Engineer: An isoleucine on a target helix lies against three binder side chains at the outset. It belongs to a diguanylate cyclase (GGDEF) domain protein from Roseburia.

The target sequence is: MKMEEKAATDEMTGLYNKNKLLATIEKKTYDYQQVAIVYWDINRLKYVNDTYGHFAGDQMIVKVAQSIRIALGDAGMAFRYGGDEMLALIPGGTGETAEKMIKTWKQTLAAVQVDCEIPISAAVGYAIGEHEKLKNVIAEADRNMYACKHAGRNSTEK

The starting minibinder, 87 residues long, is: RIERLERLSGRDEDLAEQVERFLEEHIDEIIAEMREKDEPQVLVLPAPLDDGSTATLYIRHSPEPGKLLVFVDAGPDPGPQFSIDEN

The two are predicted to dock like this:
């Protein structure tokens, strides 16, 4: 069991990997119609890697993944989609569900990084839709996250 | 009262046993403190381990009424998870 789950999980973070996400997208039988997708992109990962080394960057990735796992609880599935991108799928989730999860996540991220010298943050966005169109919901969550990321990178920020 | 949320083996099993003892020892204090918190607040507790190291516990309210969720951080790998039934 645990050896077989390694094929579906990201070893660094313990989240599901991209292959598991793709299998979930292709699933034709499901117990829910509406889904909430929350999408994250870790801020300044390249800068931290370049300045403080890859160990520091890996710590950022692990801490963001931890904060997502805690904030999600048993409400859904969380995935590491790329090096600095993570996603949560919440079966039956609504806008209210996604917003509460994000609020919990912000507090959890602060808690998991109390002993870290390098501040950790991530851009976040969400979208609601149907599982049948899950690829579209993911793309919309990504766009919403991207819009927030660019708003947060105004000329007044580093 | 305290339920493990996943099957564990190896190091994770030993860690889970130590954390479970800590939770059992402090369960009334944990429940009392969590009644003072609203979502989305998280309780953070250090749990001493037998080898002198510390596991960090993150405790939050479950969407299921009357339950708490416990997450364990004892290193780079994800740790075990528990639920606490408040009743």
């Amino acid at each position: 069991m645990k050896m077989e789950e390694k094929a579906a999980t990201d070893e660094m973070t313990g989240l599901y990997n991209k292959n598991k996400l793709l299998a979930t997208i292709e699933k034709k039988t499901y117990d829910y119609q509406q889904v909430a997708i929350v999408y994250w992109d870790i801020n300044r990962l390249k800068y931290v890697n370049d300045t403080y080394g890859h160990f520091a960057g890996d710590q950022m990735i692990v801490k963001v993944a931890q904060s997502i796992r805690i904030a999600l609880g048993d409400a859904g599935m969380a995935f590491r989609y790329g090096g600095d991108e993570m996603l949560a799928l919440i079966p039956g989730g609504t806008g209210e569900t996604a917003e509460k999860m994000i609020k919990t996540w912000k507090q959890t991220l602060a808690a998991v990084q109390v002993d870290c010298e390098i501040p950790i943050s991530a851009a976040v966005g969400y979208a609601i839709g149907e599982h049948e169109k899950l690829k579209n919901v993911i793309a919309e969550a990504d766009r919403n996250m991207y819009a927030c990321k660019h708003a947060g990178r105004n000329s007044t920020e580093k | 009262r305290i339920e493990r949320l996943e099957r564990l083996s190896g190091r994770d099993e030993d860690l889970a046993e130590q954390v479970e003892r800590f939770l059992e020892e402090h369960i009334d204090e944990i429940i009392a403190e969590m009644r003072e918190k609203d979502e989305p607040q998280v309780l953070v507790l250090p749990a001493p381990l037998d080898d002198g190291s510390t596991a960090t516990l993150y405790i939050r309210h479950s969407p299921e009424p009357g339950k708490l969720l416990v997450f364990v951080d004892a290193g780079p790998d994800p740790g075990p998870q528990f639920s606490i039934d408040e009743n």

Analyst: That is the target's Ile70, flanked by binder Tyr58, Arg60 and Phe71. However plausible they seem, all structures and binding effects here are computed, not measured.

Engineer: Does the binder mutation Asp14Ala gain or lose affinity relative to the starting design?

Analyst: Neither, by prediction. This position in the binder's first helix makes no lasting target contact with either side chain, so the start remains the current lead.

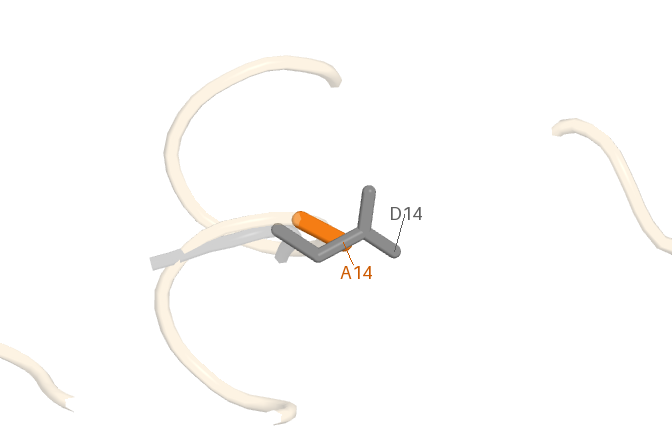
Asp14Ala, with no target residue near enough to draw; close-ups show old side chains in gray, new ones in orange and target residues in blue. Dashes in these pictures mark polar contacts in a single prediction; the discussion ignores those that don't recur across predictions.

Engineer: Is Leu69Ile a gain or a loss for binding?

Analyst: A predicted loss, with no reliable pose. On the binder's fourth strand, leucine only grazes target Gly73 and Asp74. Branching nearer the backbone may fit poorly, but such light contacts hardly explain the result.

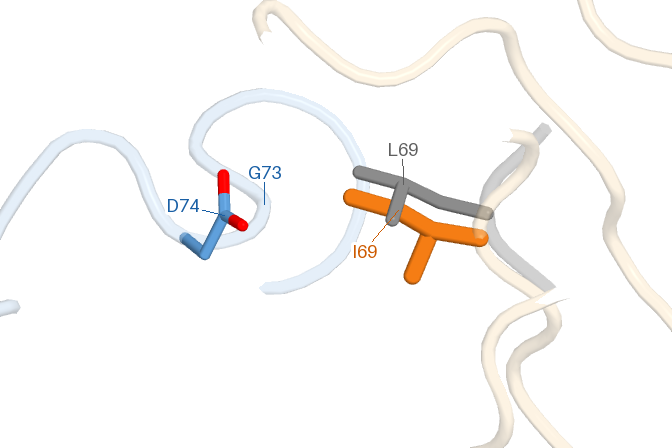
Leu69Ile with target Gly73 and Asp74.

Engineer: Would Gln81Glu make the binder better?

Analyst: Probably, yes. Glutamine on the fifth strand has no stable contact, whereas glutamate rests against target Arg69 and forms a salt bridge. That charge pairing likely helps, though the pose also shifts: binder Leu8 gains contact with target Thr9, while binder Asp73 loses its hydrogen bond to target Gln66. This becomes the current lead.

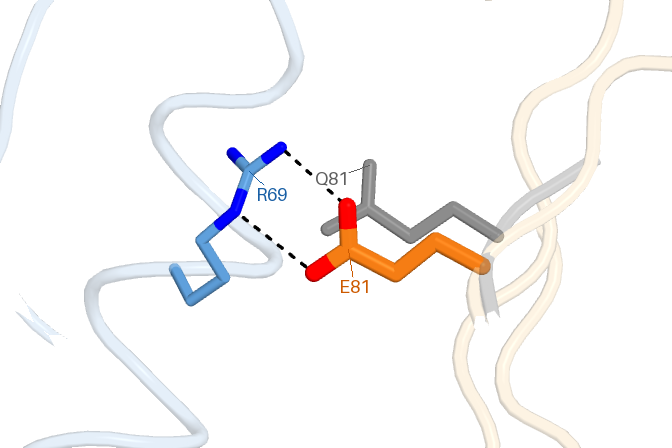
Gln81Glu with target Arg69.

Engineer: With Leu8Val, does the binder hold on any differently?

Analyst: Not really, as modelled. The loop leucine touches target Glu5, Thr9 and Tyr16, and the shorter valine keeps none of these steadily. That patch seems to contribute little, and leucine stays.

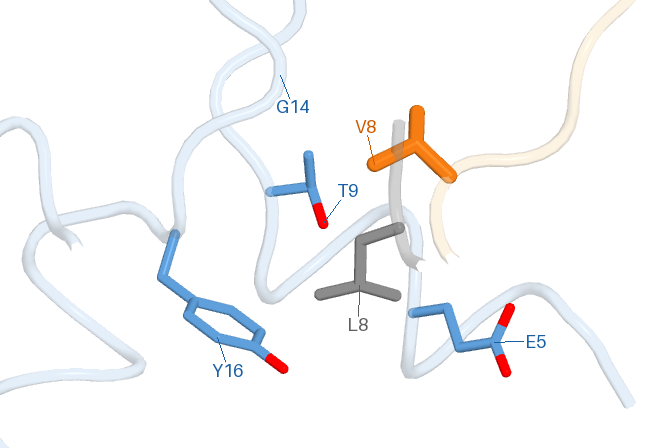
Leu8Val with target Glu5, Thr9, Gly14 and Tyr16.

Engineer: True or false: Val72His boosts affinity.

Analyst: False; predicted affinity drops sharply, and no dependable pose emerges. Valine on the fourth strand just brushes target Gln66, which explains little. A bulkier, polar ring might disturb the binder's own packing.

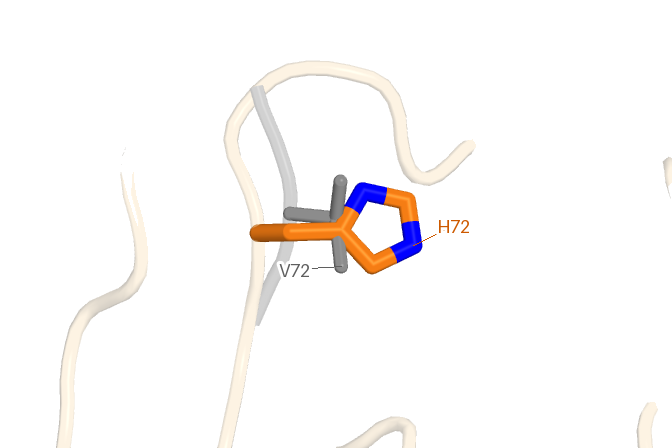
Val72His, with no target residue near enough to draw.

Engineer: Does Phe71Ala strengthen, weaken or preserve binding?

Analyst: It weakens it greatly, by this estimate, leaving the pose uncertain. The fourth-strand phenylalanine lies against target Arg69 and Ile70. A lone methyl presumably cannot cover that surface.

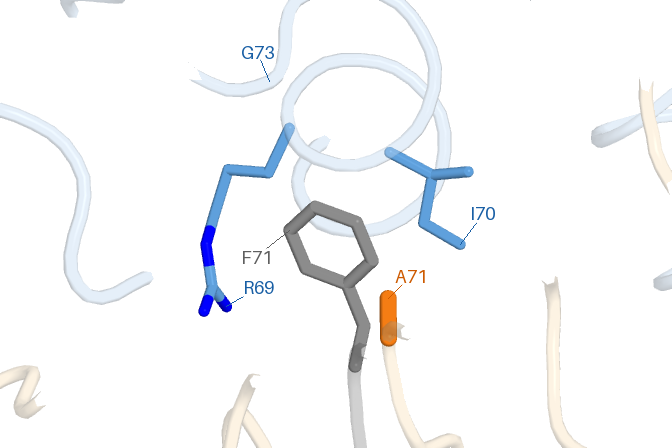
Phe71Ala with target Arg69, Ile70 and Gly73.

Engineer: In the next round, does Glu64Arg gain or lose affinity?

Analyst: It gains predicted affinity. The loop glutamate sits close to target Asp74, acid beside acid. Arginine packs against that aspartate and forms a salt bridge, so relief of repulsion probably helps, perhaps along with the new attraction. It joins Glu81 in the current lead.

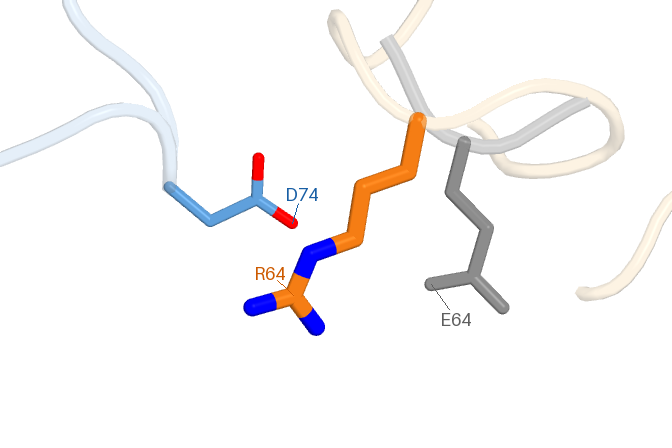
Glu64Arg with target Asp74.

Engineer: Is Pro40Glu a gain or a loss?

Analyst: Seemingly a gain, and it is carried forward. The loop proline touches target Thr104; glutamate instead lies along target Lys103 and forms a salt bridge with it. Binder Pro78 also picks up target Thr13. The benefit could come from the charge or simply from freeing the backbone of proline.

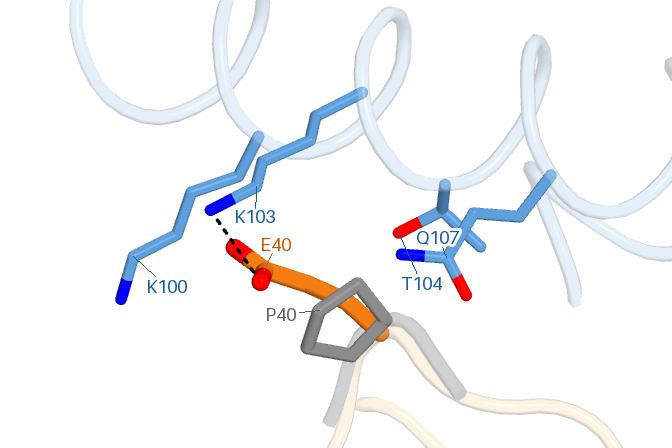
Pro40Glu with target Lys100, Lys103, Thr104 and Gln107.

Engineer: Would Tyr58Phe make the binder better?

Analyst: Probably not; it looks worse. On the third strand, both rings contact target Ile70, Ala111 and Val112. The missing hydroxyl apparently matters, though the contacts don't show why.

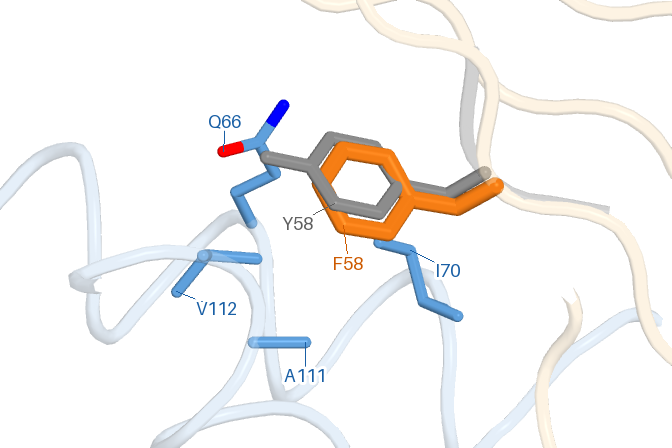
Tyr58Phe with target Gln66, Ile70, Ala111 and Val112.

Engineer: Does Pro63Ala change the binder's hold?

Analyst: Yes, it is predicted to hold better, and enters the current lead. The loop proline's contact with target Ala75 gives way to a backbone hydrogen bond with target Asp74. Alanine has the amide hydrogen that proline lacks, which may explain it.

Elsewhere, binder Glu40 gains a backbone hydrogen bond to target Thr104 and moves its packing from Lys103 to Lys100. Binder Val42 meets target Ile70, while binder Arg60 stops packing there and binder Tyr58 leaves target Ala111.

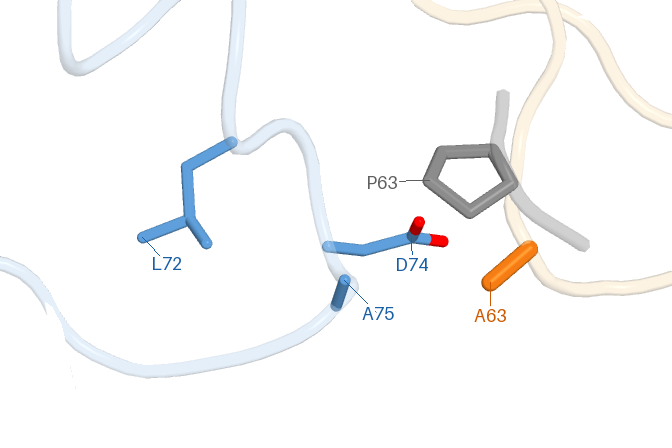
Pro63Ala with target Leu72, Asp74 and Ala75.

Engineer: True or false: Glu40Ser boosts affinity.

Analyst: False; computed affinity stays level. Serine gives up the packing on target Lys100 and the salt bridge to Lys103, keeping only the backbone bond to Thr104. The charge therefore looks dispensable, though Glu40 stays.

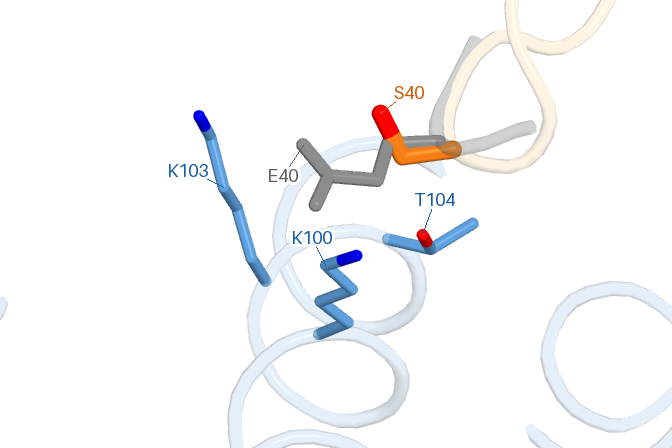
Glu40Ser with target Lys100, Lys103 and Thr104.

Engineer: Does Ala63Phe strengthen, weaken or preserve binding?

Analyst: It preserves it, by this estimate. The backbone bond to target Asp74 persists, and the ring adds contact with Asp74 and Ala75 to no evident benefit. The backbone seems to be what counts, and alanine remains.

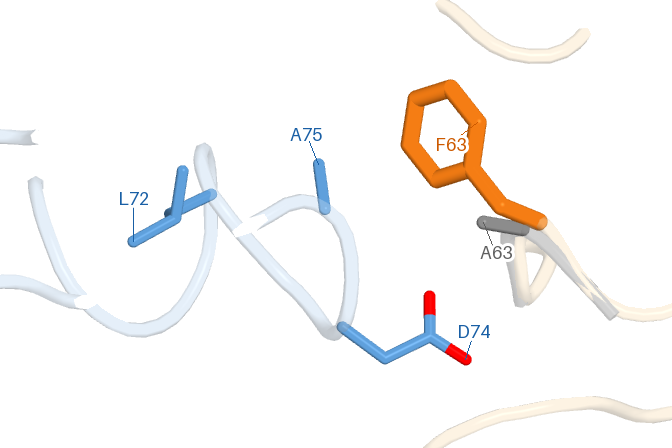
Ala63Phe with target Leu72, Asp74 and Ala75.

Engineer: Does Phe71Tyr gain or lose affinity?

Analyst: Neither, in the prediction. Both rings cover target Arg69 and Ile70, so the hydroxyl appears tolerated without adding anything. Phenylalanine is retained.

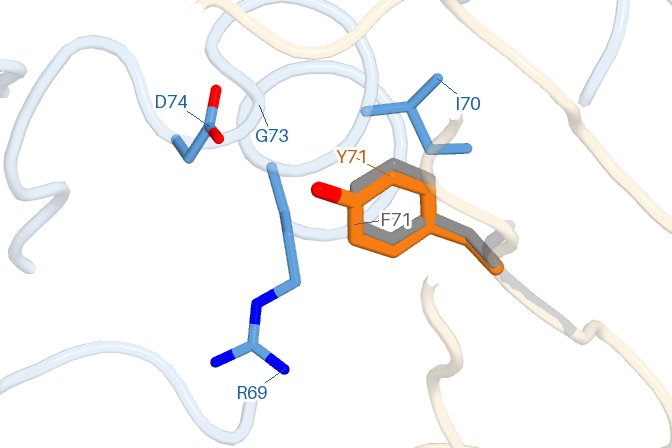
Phe71Tyr with target Arg69, Ile70, Gly73 and Asp74.

Engineer: Is Glu40Asn a gain or a loss?

Analyst: Seemingly a wash, so the current lead stands. Asparagine loses the salt bridge to target Lys103 but keeps the Lys100 contact and the backbone bond to Thr104. Glutamate, serine and asparagine all share that bond, suggesting that replacing proline matters more than adding charge.

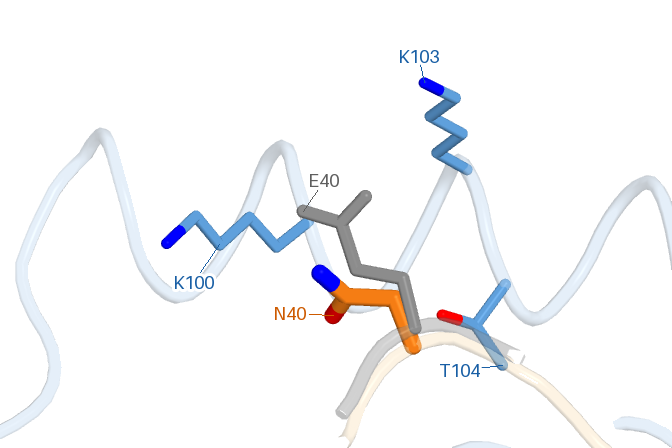
Glu40Asn with target Lys100, Lys103 and Thr104.

Engineer: Would Ser9Asn make the binder better?

Analyst: Probably not; it looks unchanged and isn't adopted. Either loop residue only skims target Met1. Binder Arg64 loses its salt bridge to target Asp74 while binder Pro78 gains contact with target Thr13, so that bridge may not be essential.

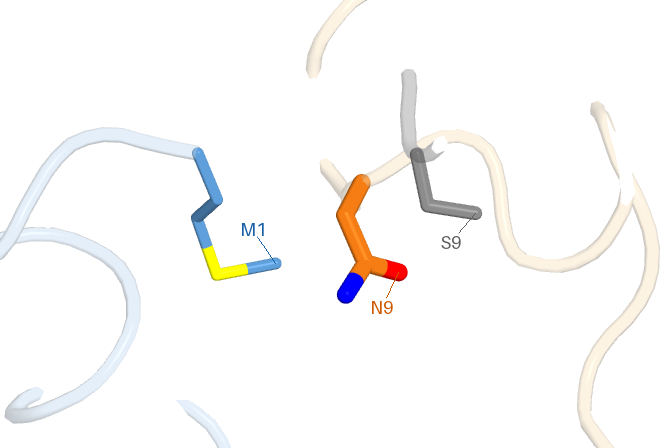
Ser9Asn with target Met1.

Engineer: With Tyr58Lys, does the binder hold on any differently?

Analyst: Yes, the modelled hold is far weaker, with no trustworthy pose. Tyrosine covers target Ile70 and Val112. Lysine removes the ring and would bring a charge to that nonpolar patch, both plausible penalties.

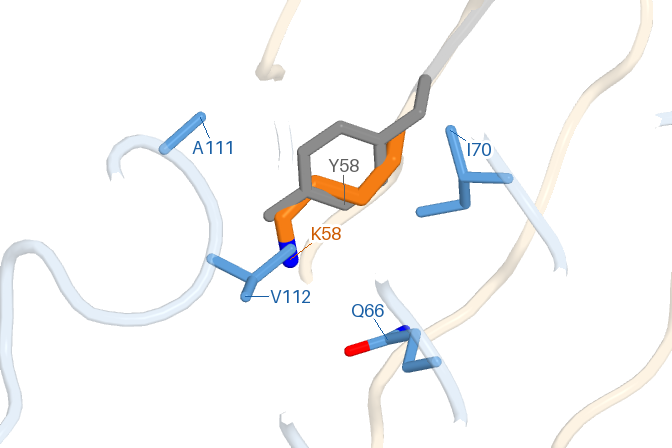
Tyr58Lys with target Gln66, Ile70, Ala111 and Val112.

Engineer: True or false: Phe71Met boosts affinity.

Analyst: False; expected affinity goes down. Methionine still reaches target Arg69 and Ile70 and adds Gly73. Elsewhere, binder Val42 meets target Thr108, and binder Arg64 loses its salt bridge. Given the alanine and tyrosine results, a flat ring seems to suit this surface better than a flexible chain.

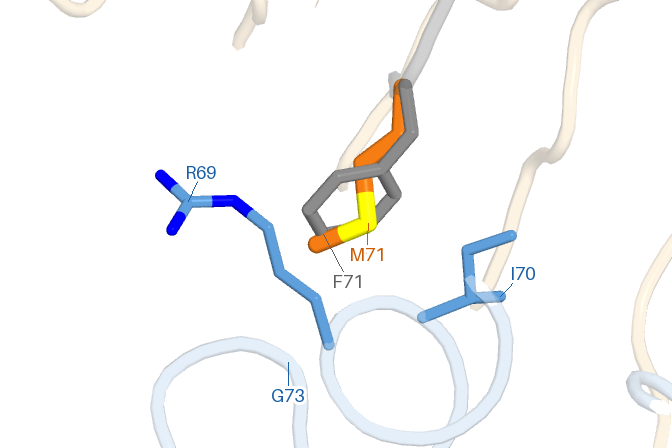
Phe71Met with target Arg69, Ile70 and Gly73.

Engineer: Does Tyr58Met strengthen, weaken or preserve binding?

Analyst: It weakens it, by this estimate. Methionine keeps contact with target Ile70 and Val112, but binder Val42, Glu40 and Asp73 lose their packing on target Ile70, Lys100 and Gln66, respectively. Glu40 does gain a backbone bond to target Gln107. Since phenylalanine also falls short, nonpolar contact alone appears insufficient here.

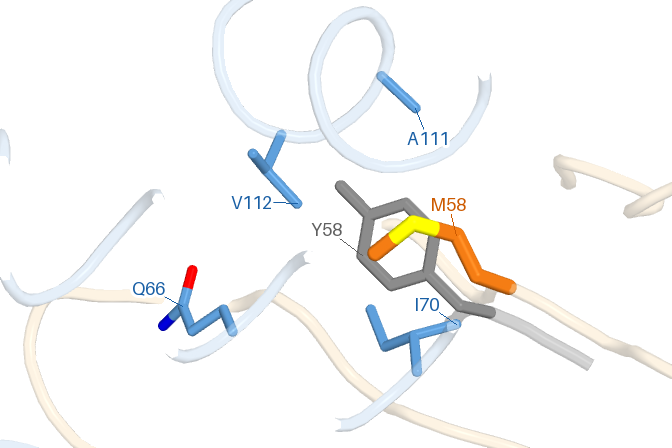
Tyr58Met with target Gln66, Ile70, Ala111 and Val112.

Engineer: Which design comes out best overall?

Analyst: The one combining Gln81Glu, Glu64Arg, Pro40Glu and Pro63Ala. It is predicted to bind far better than the start, with a confidently modelled interface.

Its sequence is: RIERLERLSGRDEDLAEQVERFLEEHIDEIIAEMREKDEEQVLVLPAPLDDGSTATLYIRHSARPGKLLVFVDAGPDPGPEFSIDEN

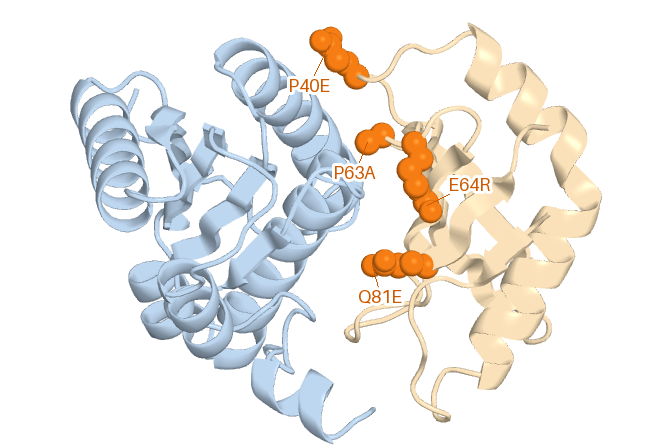
The final complex, with the target pale blue, the binder pale orange and side chains that differ from the start as orange spheres.

Engineer: So what does this target want from a binder?

Analyst: The predictions favor aromatic cover around target Ile70: tyrosine at binder position 58, and phenylalanine or tyrosine at 71. Around that center, they favor an acid at binder 81 facing target Arg69, and arginine over glutamate at binder 64 beside target Asp74. Binder positions 40 and 63 accept several replacements for proline, all making backbone hydrogen bonds, to target Thr104 and Asp74 respectively.

The final model also has binder Arg60 bonding to the backbone of target Ile70 and Ala71, binder Ser62 bonding to target Asp74, and binder Glu39 and Asp73 pairing with target Lys100 and Lys63, though no round tests those positions.

The predictions argue against swapping either aromatic for a small, flexible or charged side chain, removing Tyr58's hydroxyl, or placing an acid beside target Asp74. They also favor keeping binder Leu69 over isoleucine and Val72 over histidine, however modest those residues' contacts look.